Client: The target is a DUF4286 domain-containing protein from Bdellovibrio: MVTYIVQLAVRWETYPEYVEWLKNEHIAEVLALPGFIKAELCLRKGGAMEASSKDVKIIYTLKDEDAIKTYMSEYAMQMREKGLEKFSGQFSAQREVWLETINFTSK

The starting nanobody, numbered sequentially along its chain, is: EVQLVESGGGLVQPGGSLTLSCAASGFTSSIFYMAWYRQAPGKKRELVAFIFDNGRPLYMDSVKGRFTISRDNAKNSVYLQMNSLRAEDTAVYYCAALANTGAGDSWGQGTLVTVSS

Computed backbone of the complex, before any changes:
């Protein structure tokens, strides 16, 4: 399995709308793409109200290297453009790819 | 201001070779990936190759074994070695990059590669 991580810093004023967009639209659109298995949305509880930005992290699990290759080659640009269309200048992102991920479940 | 400048395009015969270069400047953080795209006349832009900041490349199937992407992180540059060129490789080649703190890709203006006998 492959892990794709997007770490976002979102302007404080925009953060509620941004997170609602992730929950209600964007993550579902990405999960519908070939080879995406799941997403985990990591939110900070509480936080400093005076901070210029607030963090959010999305952790996507993909099937294999072909899935991440397909995403990057066919879909990633249009998915990023959707975020830029709505929120240009209001967030920044850091990204990581881990080409080998082993998952463990307690159940 | 972020700038990407491609070079190395030109006219080459089938079976020939070219090296494309792209120099990135104005980035204030490290670059997550650099990539080459191409657009042939009347066709949509397509990815050719990606290279991540750890040096790991990804290639489209049509160029595997013929093209090699590499990067020089100290110079913020990416290269595409193109071997065994074919007429269907004729296109404008674009350099793209995404900074680690960036929201979207930065693009060069393109360099023309023509493969013709």
């Amino acid at each position: 399995m492959v892990t794709y991580i997007v770490q976002l810093a979102v302007r404080w004023e925009t953060y509620p709308e941004y997170v609602e967009w992730l929950k209600n639209e964007h993550i579902a659109e990405v999960l519908a793409l070939p080879g995406f298995i799941k997403a985990e949305l990591c939110l900070r509880k509480g936080g400093a109200m005076e901070a210029s930005s607030k963090d959010v992290k999305i952790i996507y699990t993909l099937k294999d290297e072909d899935a991440i290759k397909t995403y990057m080659s066919e879909y990633a640009m249009q998915m990023r453009e959707k975020g830029l269309e709505k929120f240009s200048g209001q967030f920044s992102a850091q990204r990581e790819v881990w080409l080998e991920t082993i998952n463990f479940t307690s159940k | 201001e972020v700038q990407l400048v491609e070079s190395g395009g030109g006219l080459v015969q089938p079976g020939g070779s070219l090296t494309l270069s792209c120099a990135a400047s104005g980035f204030t953080s490290s670059i997550f990936y650099m990539a080459w795209y191409r657009q042939a006349p009347g066709k949509k832009r397509e990815l050719v190759a990606f290279i991540f900041d750890n040096g790991r490349p990804l290639y489209m199937d049509s160029v595997k074994g013929r093209f090699t992407i590499s990067r020089d992180n100290a110079k913020n540059s990416v290269y595409l070695q193109m071997n065994s060129l074919r007429a269907e490789d004729t296109a404008v080649y674009y350099c793209a990059a995404l900074a680690n703190t960036g929201a979207g890709d930065s693009w060069g203006q393109g360099t023309l590669v023509t493969v013709s006998s």

Consultant: The structures and binding outcomes here are all predictions, with no experimental measurements behind them.

Client: What does G102Y do in the binder's CDR3?

Consultant: Predicted affinity stays about the same. Tyrosine keeps glycine's hydrogen bonds to target A93 and R95. These use the binder's backbone, and the ring finds no partner of its own, which may explain the indifference. The starting design remains the current lead.

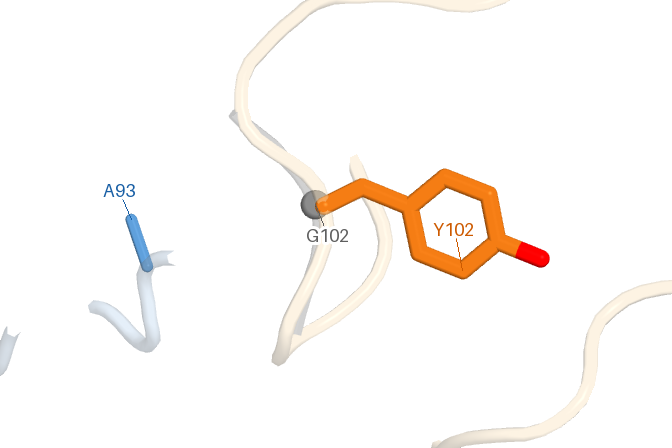
G102Y beside target A93, with the old side chain gray, the new one orange and the target blue. The close-ups each come from a single predicted structure, whose polar contacts are dashed; the discussion ignores those that don't recur across predictions.

Client: How about F50H in CDR2?

Consultant: Predicted affinity decreases, so F50 stays. Its ring rests against target M72, and the smaller, more polar histidine is probably a poorer partner for methionine. The mutant cannot be placed reliably, so its contacts are unknown.

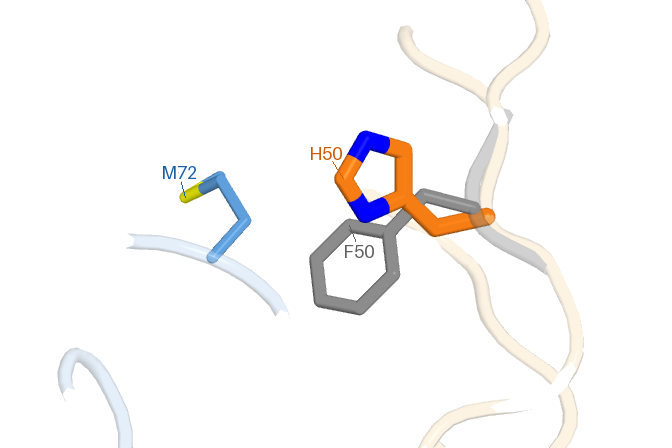
F50H near target M72, with the mutant overlaid on the earlier design's pose.

Client: And N100Q in CDR3?

Consultant: It scores level with the current lead and is not kept. Glutamine preserves the backbone pairing with target Q94 and adds a hydrogen bond to the backbone of target R95, while binder F32 packs more widely. These extra contacts bring no clear predicted benefit.

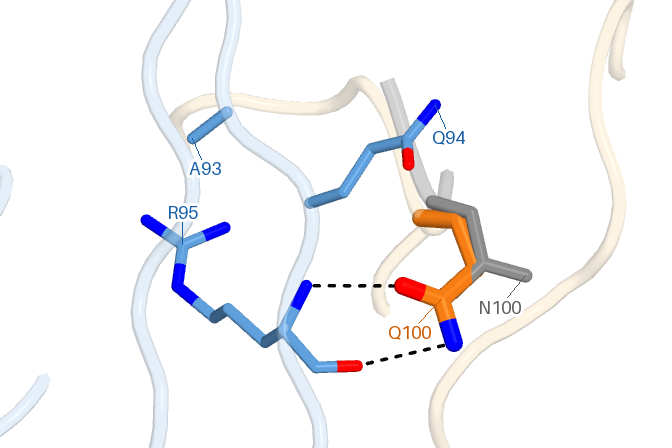
N100Q with target A93, Q94 and R95.

Client: What happens with L98E, also in CDR3?

Consultant: Predicted affinity falls, and leucine is retained. It lies against target R95, where an opposite charge might seem attractive. But arginine also has a hydrocarbon stem, which may be what leucine exploits. The mutant's binding geometry is too uncertain to confirm this.

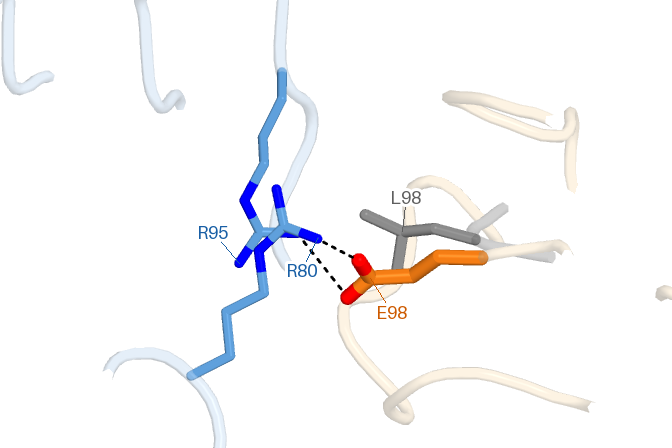
L98E with target R80 and R95.

Client: What about Y59F in CDR2?

Consultant: Predicted affinity hardly moves, so Y59 stays. Its hydrogen bond to target K69 comes from the backbone and survives removal of the hydroxyl. Elsewhere, binder F32 gains packing while other contacts disappear, including binder D61's salt bridge to target K69, so the changes may offset each other.

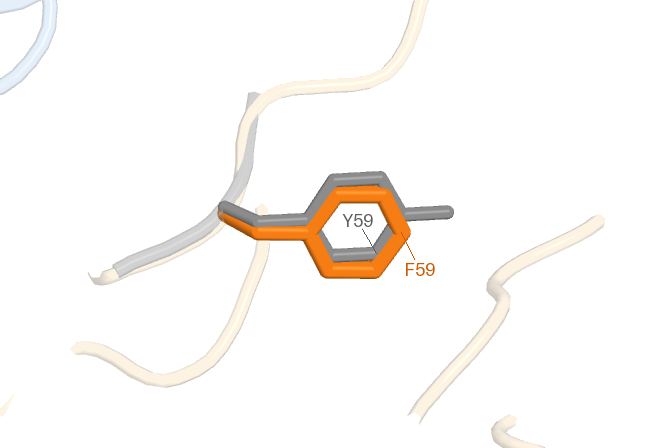
Y59F, with the old binder overlaid on the new pose and no target residue near enough to draw.

Client: How does Y33R fare in CDR1?

Consultant: It scores far below the current lead and is discarded. Binder Y33 hydrogen-bonds to target R80. The mutant has no dependable pose, but replacing that aromatic partner with another positive charge plausibly creates repulsion.

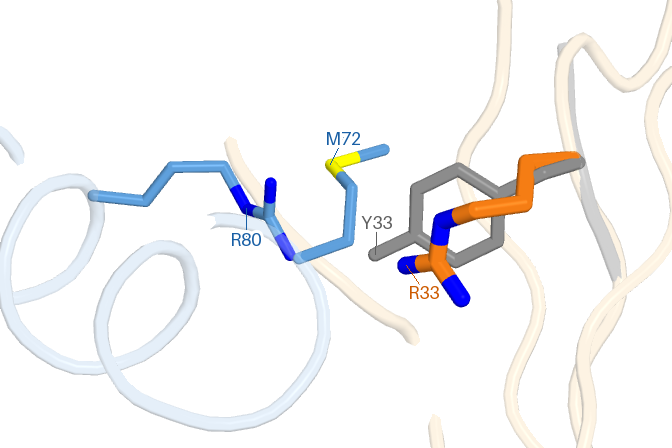
Y33R near target M72 and R80, with the mutant overlaid on the earlier design's pose.

Client: What comes of T101G in CDR3?

Consultant: Predicted affinity increases, and this mutant becomes the current lead. Glycine gives up threonine's packing against target Q94 but keeps the backbone hydrogen bond with target A93. Binder N100 and G102 each lose a backbone hydrogen bond, while binder F32 gains contact with target Y4, M72 and V97. Those F32 gains also appear in neutral mutants, so they do not explain the result. Glycine's flexibility may let the loop sit more comfortably along the target strand.

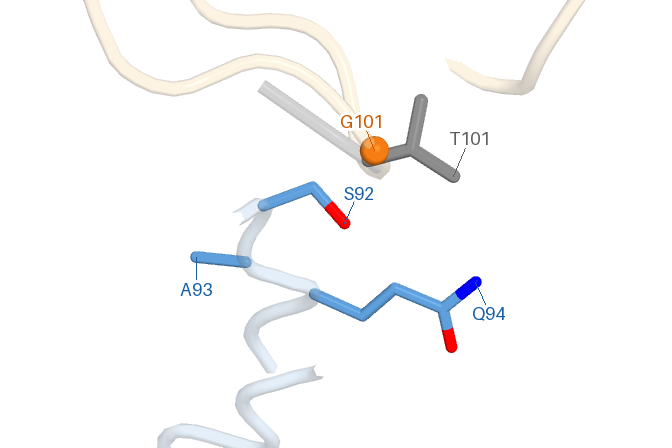
T101G alongside target S92, A93 and Q94.

Client: With G101 in place, what does L98E do?

Consultant: Predicted affinity falls sharply, so the substitution is dropped. Binder L98 now packs against both target R80 and R95. Glutamate gives no trustworthy pose, and losing that nonpolar contact is a likely cause.

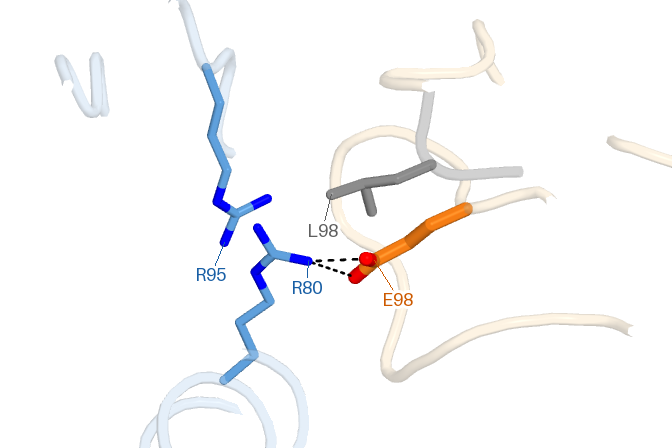
L98E in the G101 background, with target R80 and R95.

Client: And F50W?

Consultant: This mutant scores below the current lead, which keeps F50. Its placement is uncertain, but tryptophan may be too bulky where phenylalanine meets target M72. Together with histidine's result, this suggests that both ring size and polarity matter.

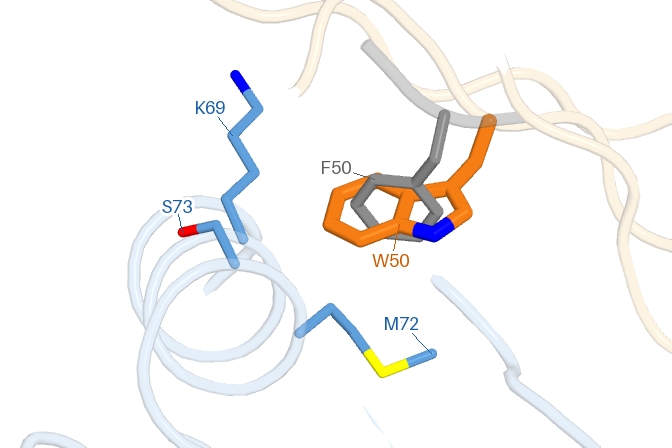
F50W with target K69, M72 and S73.

Client: What is the effect of A103R in CDR3?

Consultant: Predicted affinity decreases, and the current lead stands. Alanine only grazes target L84, so there is little contact to lose. Arginine's bulk or positive charge may be unwelcome, though no reliable pose is available to distinguish them.

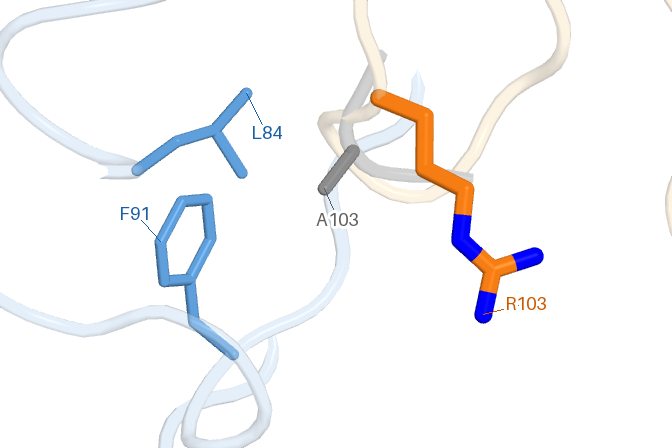
A103R near target L84 and F91.

Client: How does N100Q do on this background?

Consultant: Predicted affinity rises, making N100Q/T101G the current lead. Both amides touch target Q94 and hydrogen-bond to the backbone of target R95, but the longer glutamine also packs against R95. Binder N54 gains a hydrogen bond to the backbone of target V97, and binder L58 reaches target E65. The same substitution is neutral beside T101, so its benefit appears to depend on the neighboring glycine.

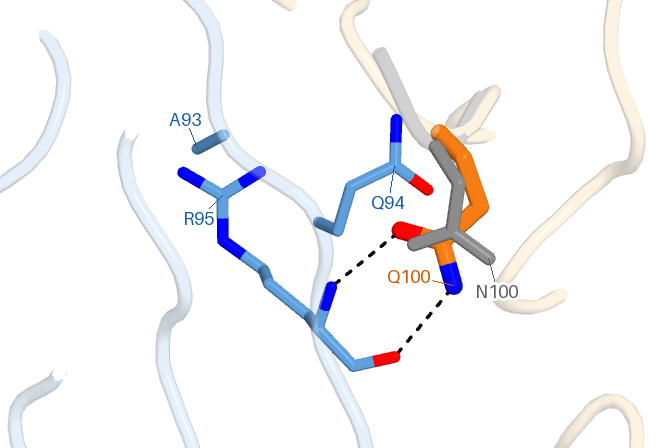
N100Q in the G101 background, with target A93, Q94 and R95.

Client: What about A103E?

Consultant: It scores above the current lead and is carried forward. Glutamate keeps alanine's contact with target L84, packs against target S88, and hydrogen-bonds to both S88 and the backbone of target G89. A carboxylate accepts hydrogen bonds, whereas arginine's side chain donates them, which could explain their opposite outcomes beside this target loop.

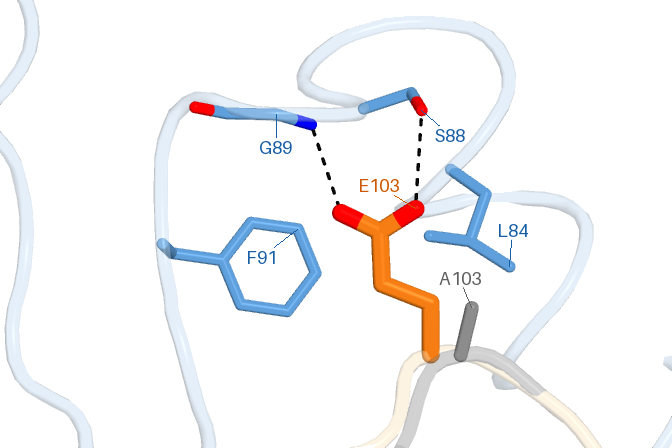
A103E with target L84, S88, G89 and F91.

Client: And L98E, now alongside Q100, G101 and E103?

Consultant: Predicted affinity decreases steeply, so L98 stays. Here glutamate does form salt bridges with target R80 and R95, but leucine's packing against R95 is lost. So are the contacts of binder F32, Y37 and R56 with target Y4, M77 and L99, respectively. The salt bridges probably cannot repay the lost packing and the cost of stripping water from a charged group.

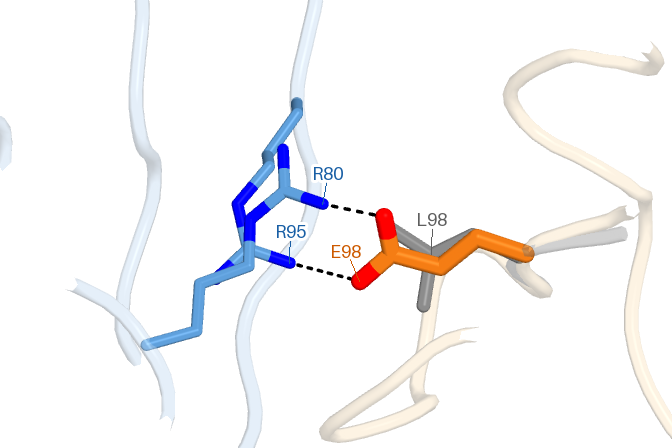
L98E in the Q100, G101 and E103 background, with target R80 and R95.

Client: What does R56L do in CDR2?

Consultant: Predicted affinity is essentially unchanged, and R56 is retained. Either side chain leans on target L99, suggesting that a hydrocarbon surface suffices here without the charge.

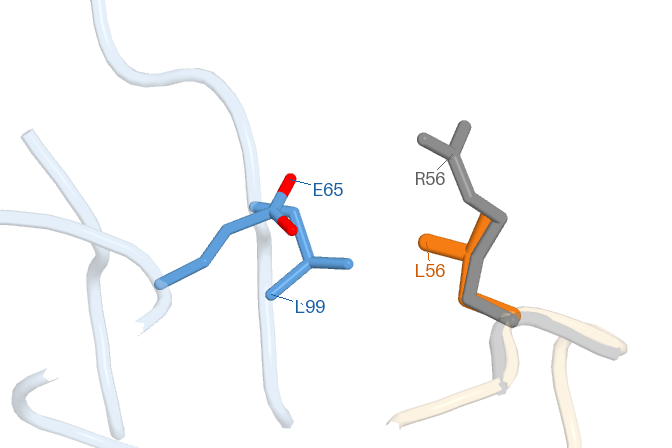
R56L near target E65 and L99.

Client: How about D105P in CDR3?

Consultant: It scores below the current lead and is set aside. Aspartate forms a salt bridge with target R80, whereas proline merely brushes target M77 and R80. Losing the charge pair is the simplest explanation, although proline may also constrain the loop.

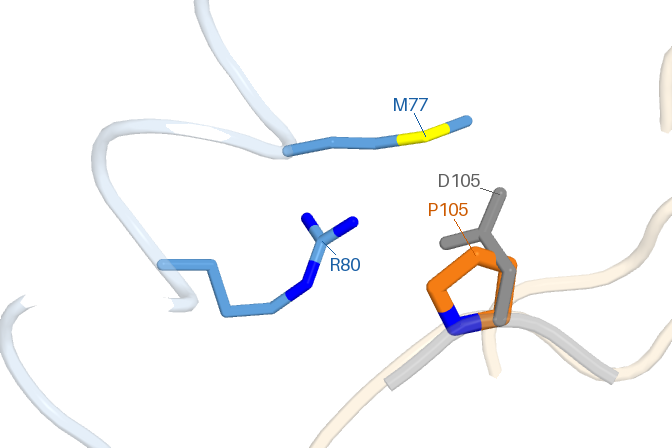
D105P with target M77 and R80.

Client: What happens with L98Y?

Consultant: Predicted affinity falls a long way, and leucine again stays. Tyrosine keeps contact with target R80 and R95 and reaches target A76 and M77. However, binder Y37 and M60 lose their packing against target M77 and S73, and binder E103 loses its hydrogen bond to target S88. The larger ring may push the surrounding interface out of place. With glutamate's results, this points to a site suited to a medium-sized nonpolar residue.

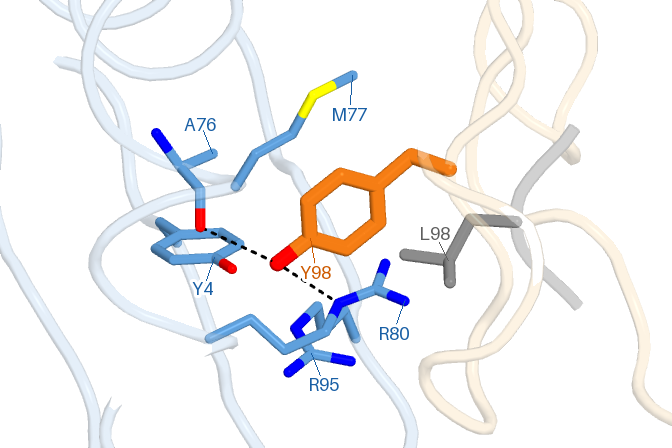
L98Y among target Y4, A76, M77, R80 and R95.

Client: And L58Y in CDR2?

Consultant: Predicted affinity increases, and the substitution joins the current lead. Leucine packs against target E65 and K69, while tyrosine keeps the K69 contact and hydrogen-bonds to E65. A ring tipped with a hydroxyl seems well matched to a lysine stem beside a carboxylate. Binder F50 and F52 also gain packing on this helix, and binder G102 regains its backbone bond with target A93, although binder D61 loses its salt bridge to target K69.

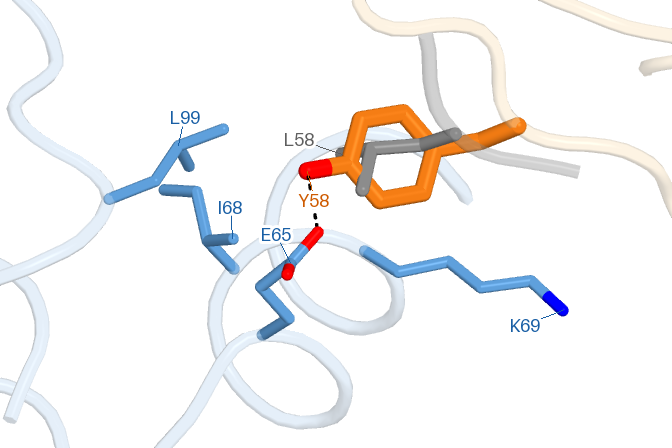
L58Y with target E65, I68, K69 and L99.

Client: What does Y58N do from there?

Consultant: The mutant scores below the current lead, so Y58 is kept. Asparagine loses the hydrogen bond to target E65 and scarcely reaches target K69, while binder F52 loses contact with target I68. Binder D61's salt bridge returns without making up the difference. Polarity alone seems insufficient without tyrosine's reach and packing surface.

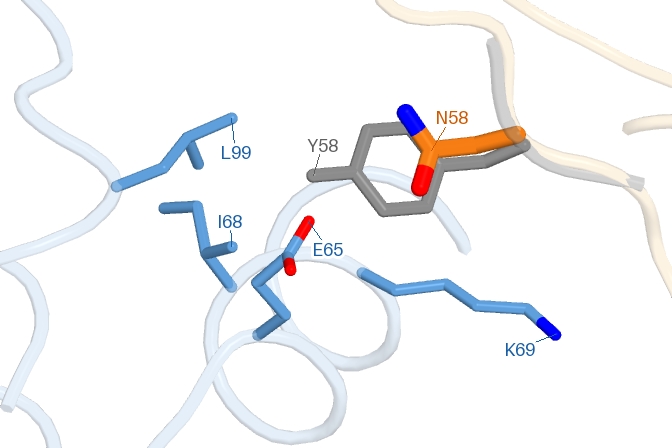
Y58N with target E65, I68, K69 and L99.

Client: How does F52L fare in CDR2?

Consultant: Predicted affinity holds about steady, and F52 stays. Phenylalanine touches target I68, M72 and V97, while leucine keeps only V97. Binder F32 picks up contact with target M72, which may partly compensate.

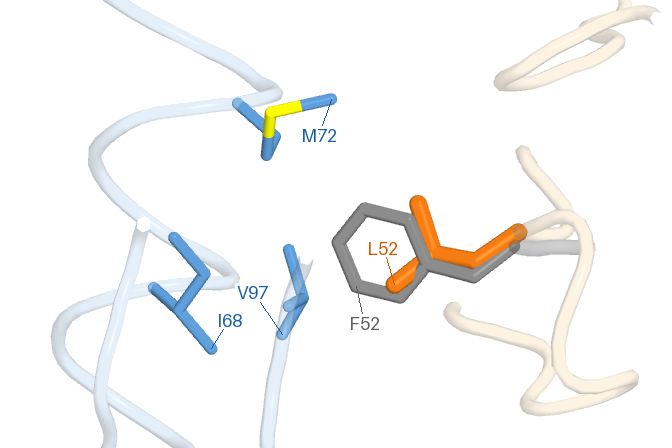
F52L with target I68, M72 and V97.

Client: Which design comes out best overall?

Consultant: L58Y/N100Q/T101G/A103E, whose predicted affinity is far above that of the start and whose interface is modelled with confidence. Its sequence is: EVQLVESGGGLVQPGGSLTLSCAASGFTSSIFYMAWYRQAPGKKRELVAFIFDNGRPYYMDSVKGRFTISRDNAKNSVYLQMNSLRAEDTAVYYCAALAQGGEGDSWGQGTLVTVSS

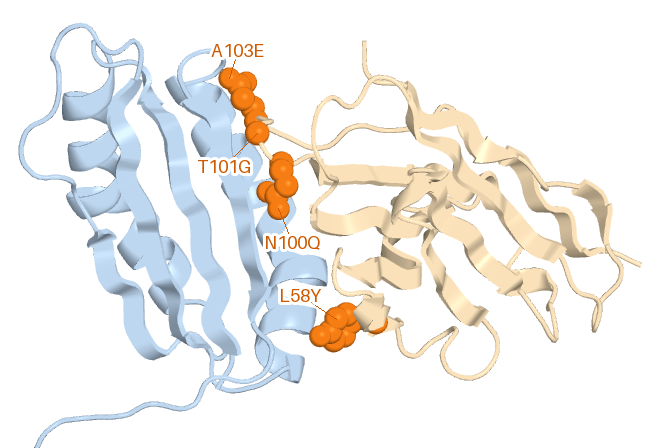
The final complex, with the target pale blue, the binder pale orange and the side chains that differ from the start as orange spheres.

Client: So what does this target want from a binder?

Consultant: Along the target helix bearing E65, K69 and M72, the predictions favor phenylalanine at binder position 50 and tyrosine at 58, combining packing with a hydrogen bond. Around target R80 and R95, they favor binder Y33 for hydrogen bonding, D105 for a salt bridge and L98 for nonpolar contact.

Against the target strand from A93 to R95, they favor backbone pairing by CDR3, with glycine at 101 and glutamine beside it at 100. Glutamate at binder 103 supplies an acceptor for the target loop at S88 and G89. Binder positions 52, 56, 59 and 102 tolerate the one replacement tried at each.

The predictions argue against arginine at binder 33 or 103, histidine or tryptophan at 50, asparagine at 58 and proline at 105. They strongly disfavor glutamate or tyrosine at 98, even where these offer new salt bridges or wider contact.